Client: Which surface of the target does this minibinder cover? The target is an endoribonuclease L-PSP family protein.

Target sequence: MKTNYINPENMVKPRGYSQAISVKGNHQTIYIGGQNAVDEEGVLVGKGDLKKQTEQVLSNINKILEECHAKLENVVKFNIYLVQGQNPQEGFQVFQEKWKGNINFPTVTVLFISGLGNPDWLVEIDAVAITPE

Starting binder: STPEERAEAIFKEFLKEAGLEGVDENSPRYKMARDLMLNALLDSGAVESDDEAAINFALMIPSVVILQILQ

This is the structural model for those sequences.
Amino acid sequence: MKTNYINPENMVKPRGYSQAISVKGNHQTIYIGGQNAVDEEGVLVGKGDLKKQTEQVLSNINKILEECHAKLENVVKFNIYLVQGQNPQEGFQVFQEKWKGNINFPTVTVLFISGLGNPDWLVEIDAVAITPE
Amino acid sequence: STPEERAEAIFKEFLKEAGLEGVDENSPRYKMARDLMLNALLDSGAVESDDEAAINFALMIPSVVILQILQ
Repeated sequence: MKTNYINPENMVKPRGYSQAISVKGNHQTIYIGGQNAVDEEGVLVGKGDLKKQTEQVLSNINKILEECHAKLENVVKFNIYLVQGQNPQEGFQVFQEKWKGNINFPTVTVLFISGLGNPDWLVEIDAVAITPE
Repeated sequence: STPEERAEAIFKEFLKEAGLEGVDENSPRYKMARDLMLNALLDSGAVESDDEAAINFALMIPSVVILQILQ
């Protein structure tokens, strides 16, 4: 498996993310479905609290990664869906703690949306991770 | 210099690197972008070191959103 982090010099210099990532050779690709701020019983965690909801969402993603013998640093793509009207910085703080010490950054998309399937959900995150075979 | 002054300098350099120095500093979108970056840098404590890696980690998600606001 060979992973290349692609940041062309004729584009805006990214700070804390990659413009693109290419992966060549034999590897496992893990498609992580959209995660919401629910516990193992499906019950909302952190009502009205974007920081707590983001912590729970990333915890759920990490549980999926562990089942695949992977880690957050194996994520090559995050898609982040934030309900409008939030202070987005409260969610962003959570990512900083989780990425502390990593030198390779994923590709990132952030969207501000009108709502999620449950109106109490403030954030949804899906991801793609890669590991060697 | 104060942490706030250092965060302001980082924001100004970010604008220069992104080709966004022409945005009206009095506009609501400029103020929103500035507040997002300053809060990310100050909340993380990244401005307490000259470590570019620490600054990049603090800006991981905020930088994406700041570009959306200003471009």

Consultant: It covers a hydrophobic patch formed by a helix and strands, including target Ile80, Phe92, Phe95 and Val108, plus the loops carrying Arg15 and Phe105. All structures and outcomes here come from comparing computed predictions, not from measurements.

Client: Rate binder Phe14 to Ile with Asn56 to Ser as a change to binding.

Consultant: Harmful, the prediction says. Position 14 still touches target Arg15. Ser56 stays against target Phe105 but loses asparagine's hydrogen bond to Arg15. Either swap could be responsible, and the starting design remains the incumbent, our best so far.

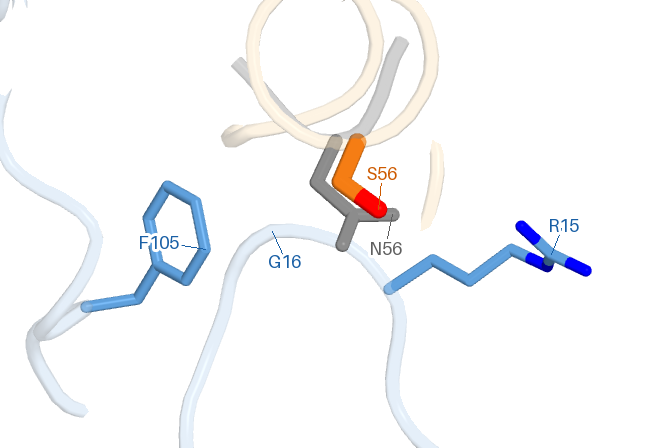
Binder Asn56 to Ser near target Arg15, Gly16 and Phe105, with the old side chain gray, the new orange and target residues blue. Dashes in these pictures mark polar contacts in a single prediction; the text follows the consensus of the predictions, so the two can differ.

Client: Does Phe57 to Tyr with Leu59 to Ala do anything to binding?

Consultant: Yes, it weakens predicted binding. In the binder's third helix, Phe57 lies against target Trp99 through Asn102 and Phe105, and Leu59 against target Arg15. The variant cannot be placed reliably, so its contacts offer no explanation.

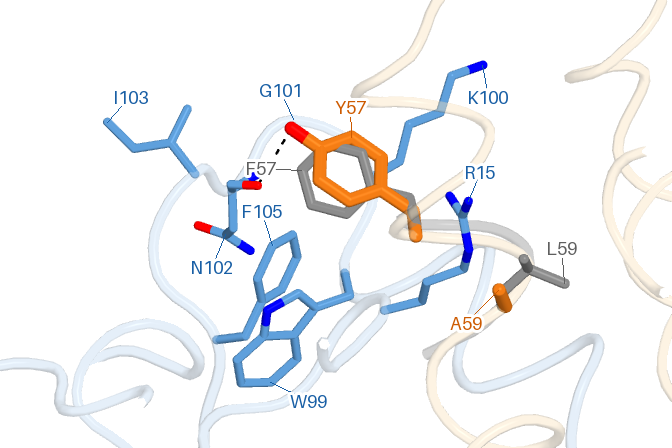
Binder Phe57 to Tyr and Leu59 to Ala near target Arg15, Trp99 and Phe105.

Client: Would Val64 to Asn compromise the binder's hold?

Consultant: Yes, a looser hold is predicted. Val64, in the fourth helix, touches target Tyr17 and Val108, while asparagine keeps only Tyr17. A polar amide probably suits this greasy spot poorly.

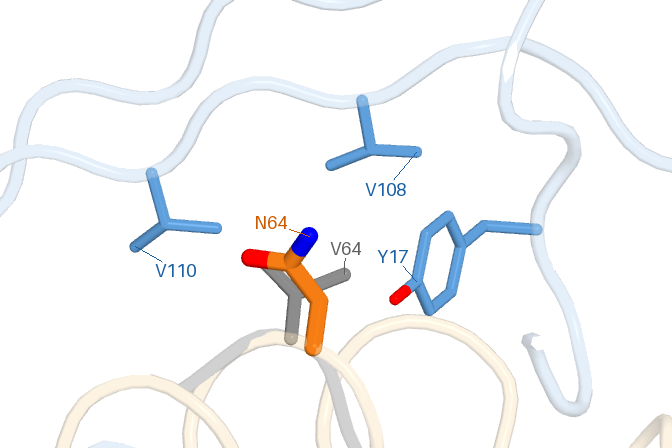
Binder Val64 to Asn near target Tyr17, Val108 and Val110.

Client: Does Asn56 to Phe with Gln68 to Arg leave binding unchanged?

Consultant: No, predicted binding goes down. Phe56 rests on target Arg15, Gly16 and Phe105 without the old hydrogen bond. Arg68 gives up glutamine's bond to the target's Val110 backbone and only grazes Tyr17 and Gln19. Contacts also shift elsewhere, including loss of binder Glu52's salt bridge to Arg15, so no single cause emerges.

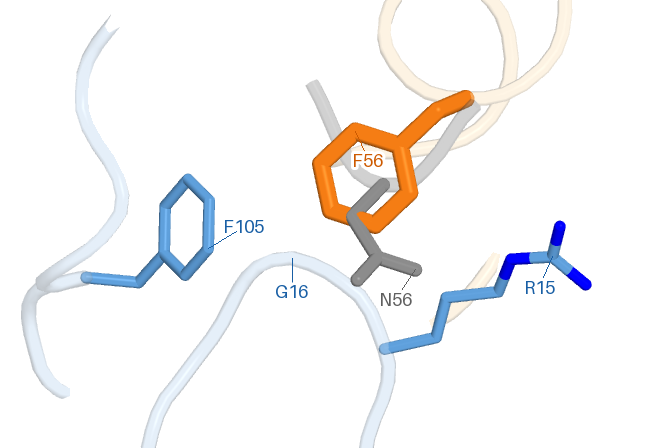
Binder Asn56 to Phe near target Arg15, Gly16 and Phe105.

Client: After Ala40 to Tyr, does binding go down?

Consultant: Yes, predicted binding falls sharply. Ala40, in the second helix, just brushes target Gln89 and Gln96. A large ring may not fit there, though the variant has no dependable placement to confirm that.

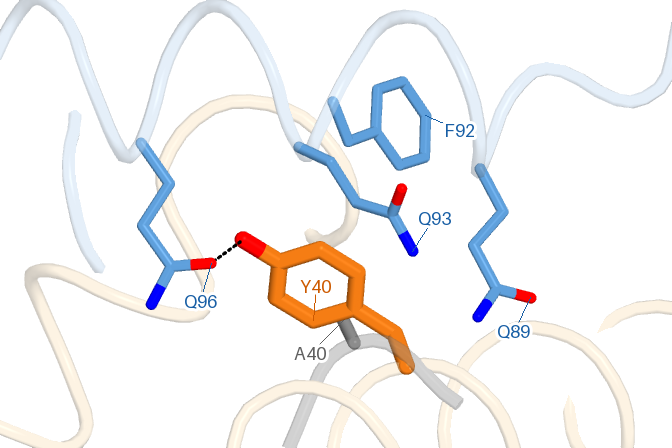
Binder Ala40 to Tyr near target Gln89, Phe92 and Gln96.

Client: How would you rate Asn56 to Met?

Consultant: Neutral, by prediction. Methionine loses the hydrogen bond to target Arg15 but lies against Arg15, Gly16 and Phe105. That bond therefore seems dispensable, at least with this flexible replacement.

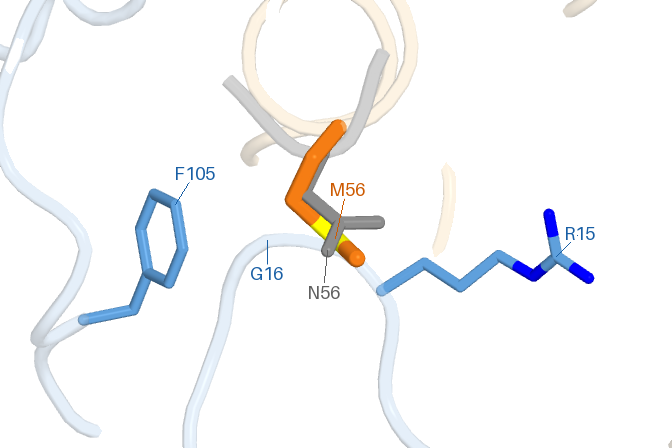
Binder Asn56 to Met near target Arg15, Gly16 and Phe105.

Client: Does Leu36 to Ala affect binding at all?

Consultant: Yes, it is expected to weaken it. Leu36 reaches from the second helix to target Pro88. Alanine may be too short to do so, but the variant's position on the target is uncertain.

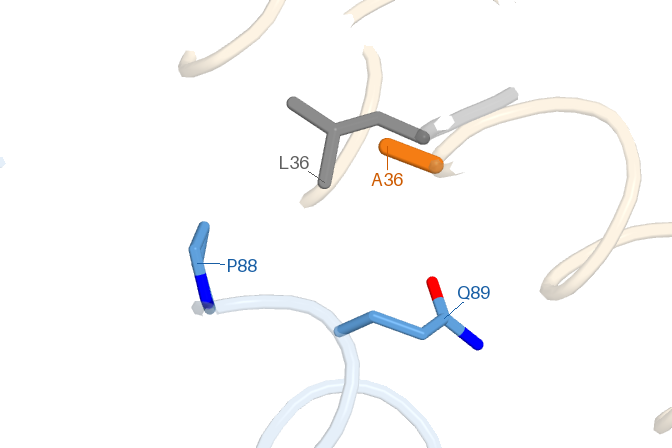
Binder Leu36 to Ala near target Pro88 and Gln89.

Client: Would Glu17 to Gly loosen the hold?

Consultant: Unlikely; the modelled hold stays about the same. The first helix loses a salt bridge to target Arg15, and glycine only skims Val12 and Lys13. New contacts from binder Met60 to target Phe95 and binder Val64 to target Val110 may compensate. Neutral swaps are not carried forward.

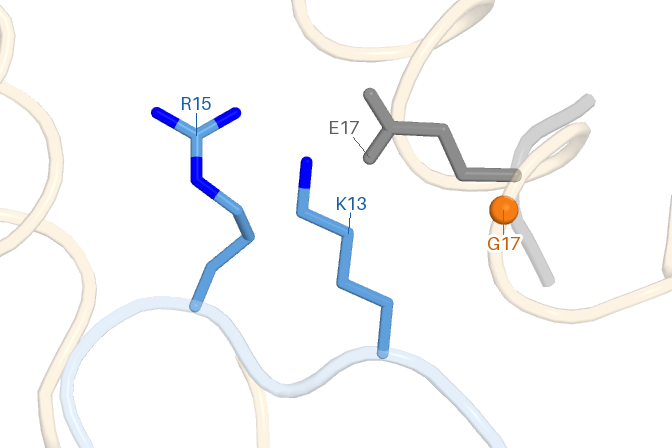
Binder Glu17 to Gly near target Lys13 and Arg15.

Client: Does Leu36 to Val leave binding as it is?

Consultant: No, computed binding drops. Valine is still hydrophobic, but it loses target Pro88 and finds no lasting partner. Together with the alanine trial, this suggests leucine's reach matters.

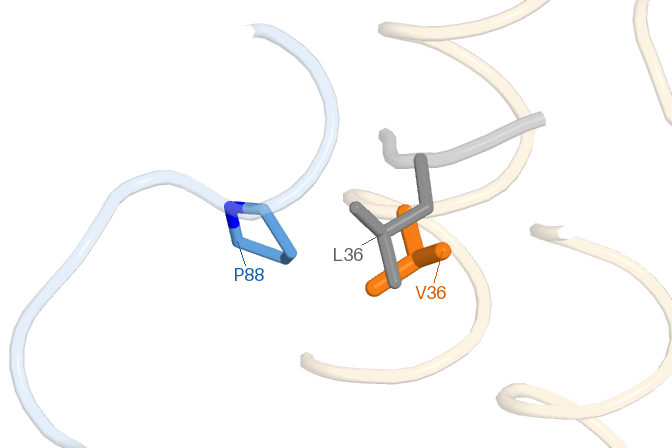
Binder Leu36 to Val near target Pro88.

Client: Does binding fall after Ala58 to Thr?

Consultant: No, it is predicted to stay level. This third-helix position goes from grazing target Gln96 to bonding with it through the binder's backbone. Binder Met60 and Val64 also gain contacts, without evident benefit.

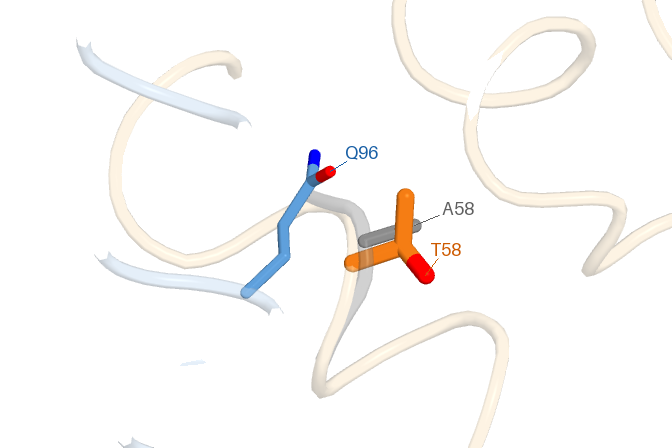
Binder Ala58 to Thr near target Gln96.

Client: Rate Ala40 to Pro together with Asn56 to His.

Consultant: Harmful, as modelled. The incumbent's Ala40 sits near target Gln89 and its Asn56 bonds to target Arg15, but the variant yields no trustworthy arrangement. Proline can disrupt a helix, although this trial cannot separate it from the histidine.

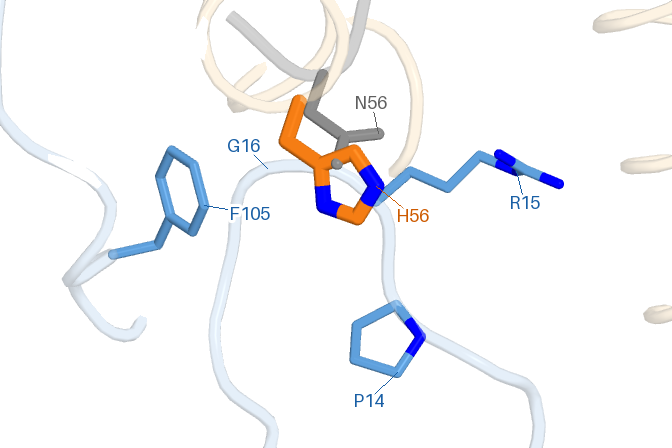
Binder Asn56 to His near target Arg15, Gly16 and Phe105.

Client: Does Ala18 to Met with Ile61 to Leu do anything?

Consultant: Not really; the prediction is neutral. Met18, in the first helix, makes fuller contact with target Val12 than alanine does. Leu61, in the loop before the fourth helix, keeps isoleucine's target partners: Ile80, Phe92, Phe95 and Val108.

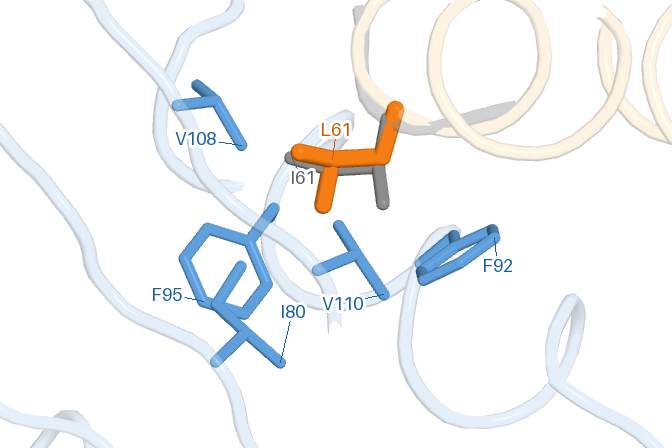
Binder Ile61 to Leu near target Ile80, Phe92, Phe95 and Val108.

Client: Would Ala18 to Ile compromise the hold?

Consultant: Unlikely; the predicted hold is much the same. Like alanine, isoleucine hardly reaches target Val12, so its extra bulk appears unused. The starting design is still the incumbent.

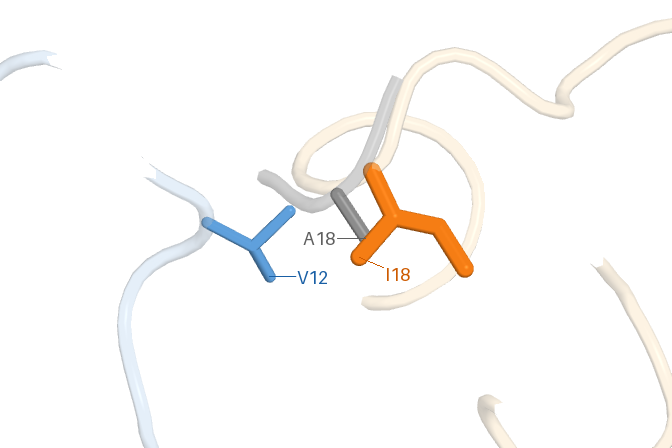
Binder Ala18 to Ile near target Val12.

Client: Does Arg29 to Gln with Ile61 to Leu leave binding unchanged?

Consultant: No, predicted binding goes up, and both swaps enter the incumbent. Position 29, in the second helix, has no stable target contact before or after, and Leu61 keeps the same hydrophobic partners. Binder Met60 gains a backbone hydrogen bond to target Gln96, which may help. Neither swap is tested alone, and their own contacts don't explain the gain.

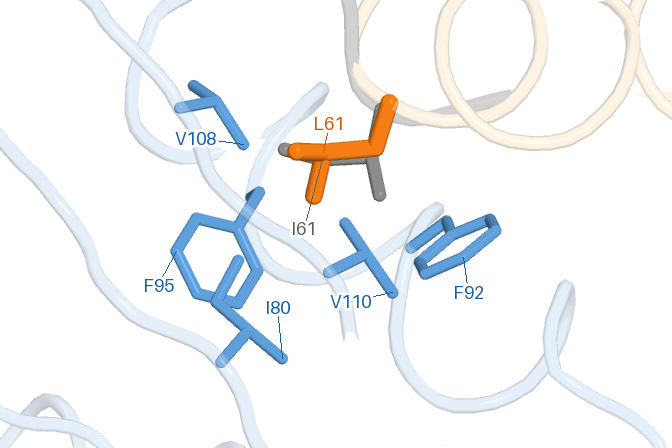
Binder Ile61 to Leu near target Ile80, Phe92, Phe95 and Val108.

Client: After Met60 to Phe on that incumbent, does binding go down?

Consultant: No, computed binding stays level. In this loop position, the ring keeps methionine's contacts with target Gly16, Trp99, Phe105 and Pro106 and adds packing against Phe95 and Gln96. Losses elsewhere, such as binder Phe14 leaving target Arg15, may offset that. Met60 stays.

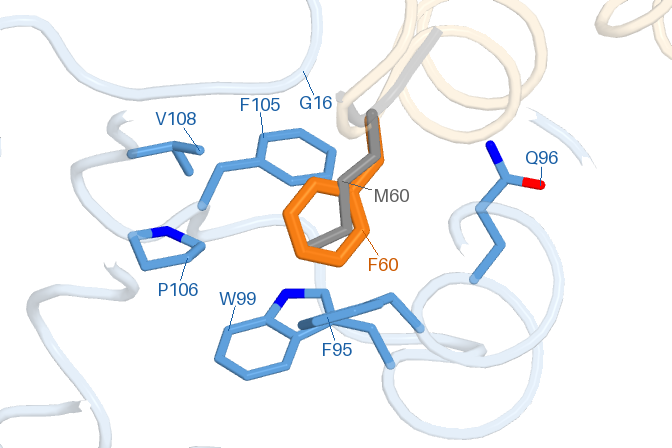
Binder Met60 to Phe near target Phe95, Trp99 and Phe105.

Client: How do you rate Ala18 to Arg with Gln71 to Ile?

Consultant: Very harmful, by prediction. Both original residues only brush target Val12. Arg18 now presses against it and bonds to the target's Lys13 backbone, while terminal Ile71 has no consistent contact. Binder Met60 loses its bond to target Gln96 and its contact with Phe105. That may contribute, but neither swap can be singled out.

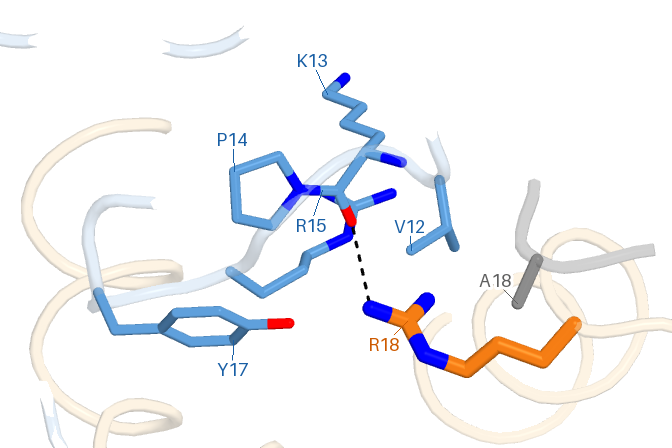
Binder Ala18 to Arg near target Val12, Lys13 and Arg15.

Client: Does Phe57 to Asn do anything to binding?

Consultant: Yes, it greatly strengthens predicted binding and joins the incumbent. Phenylalanine spreads across target Trp99 through Ile103 and Phe105. Asparagine instead rests against target Gln96 and Lys100 and hydrogen-bonds to the backbones of Gln96 and Trp99. Backbone groups near a helix end often lack partners, so a small amide plausibly suits this spot better than a ring.

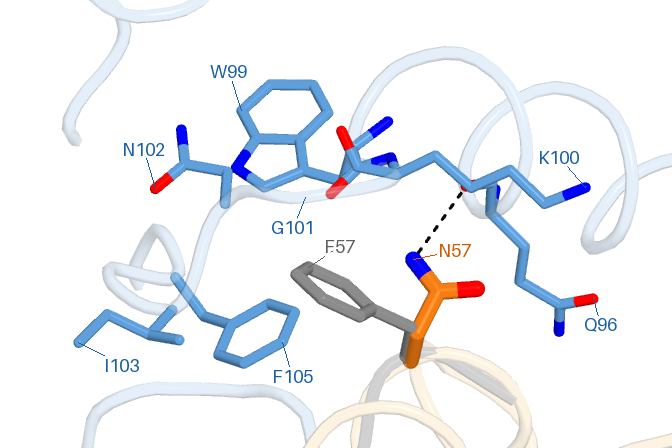
Binder Phe57 to Asn near target Gln96, Trp99 and Lys100.

Client: Would Leu61 to Phe weaken the hold?

Consultant: Unlikely; the expected hold is about the same. The ring keeps leucine's partners and adds target Phe78, but binder Asn57 loses its bond to the target's Trp99 backbone, perhaps cancelling any benefit. Leu61 stays.

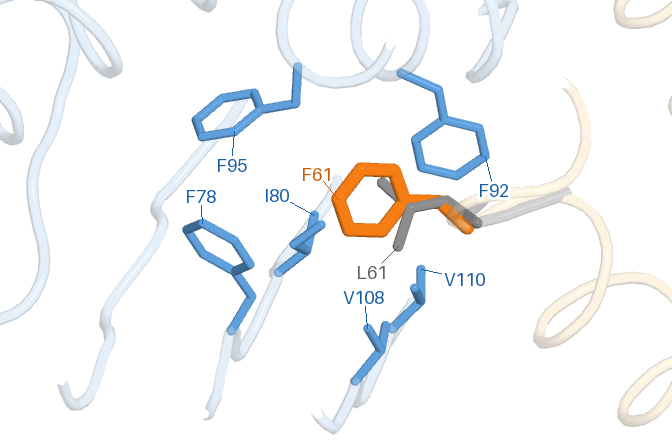
Binder Leu61 to Phe near target Phe78, Ile80, Phe92 and Phe95.

Client: Which design is best overall?

Consultant: The one carrying Arg29 to Gln, Phe57 to Asn and Ile61 to Leu. It is predicted to bind far better than the start, with a confidently modelled interface.

Final binder: STPEERAEAIFKEFLKEAGLEGVDENSPQYKMARDLMLNALLDSGAVESDDEAAINNALMLPSVVILQILQ

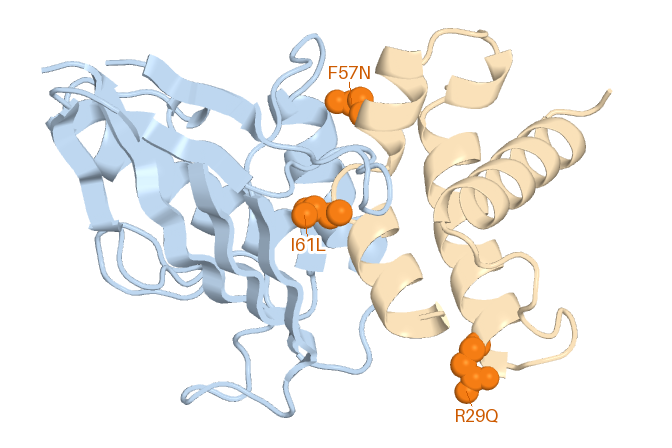
The final complex, with the target pale blue, the binder pale orange and the side chains of binder Gln29, Asn57 and Leu61 as orange spheres.

Client: What does this target want from a binder?

Consultant: The predictions favor a hydrophobic center with polar edges. Binder Met60, Leu61, Pro62, Val64 and Val65 cover the surface around target Tyr17, Phe92, Phe95 and Trp99, and rings at 60 or 61 bring no further gain. At the edges, they favor a small amide at binder 57, bonding to the target's backbone. The best design also keeps Gln68 bonded to the backbone of target Val110, and surrounds target Arg15 with binder Glu17, Glu52, Asn56 and Ser63, although Gly17 or Met56 is tolerated.

They disfavor asparagine at binder 64, tyrosine at 40 and, at least in the starting design, shortening Leu36. Added contacts alone are a poor guide to predicted binding, so look for side chains whose chemistry matches the surface they face.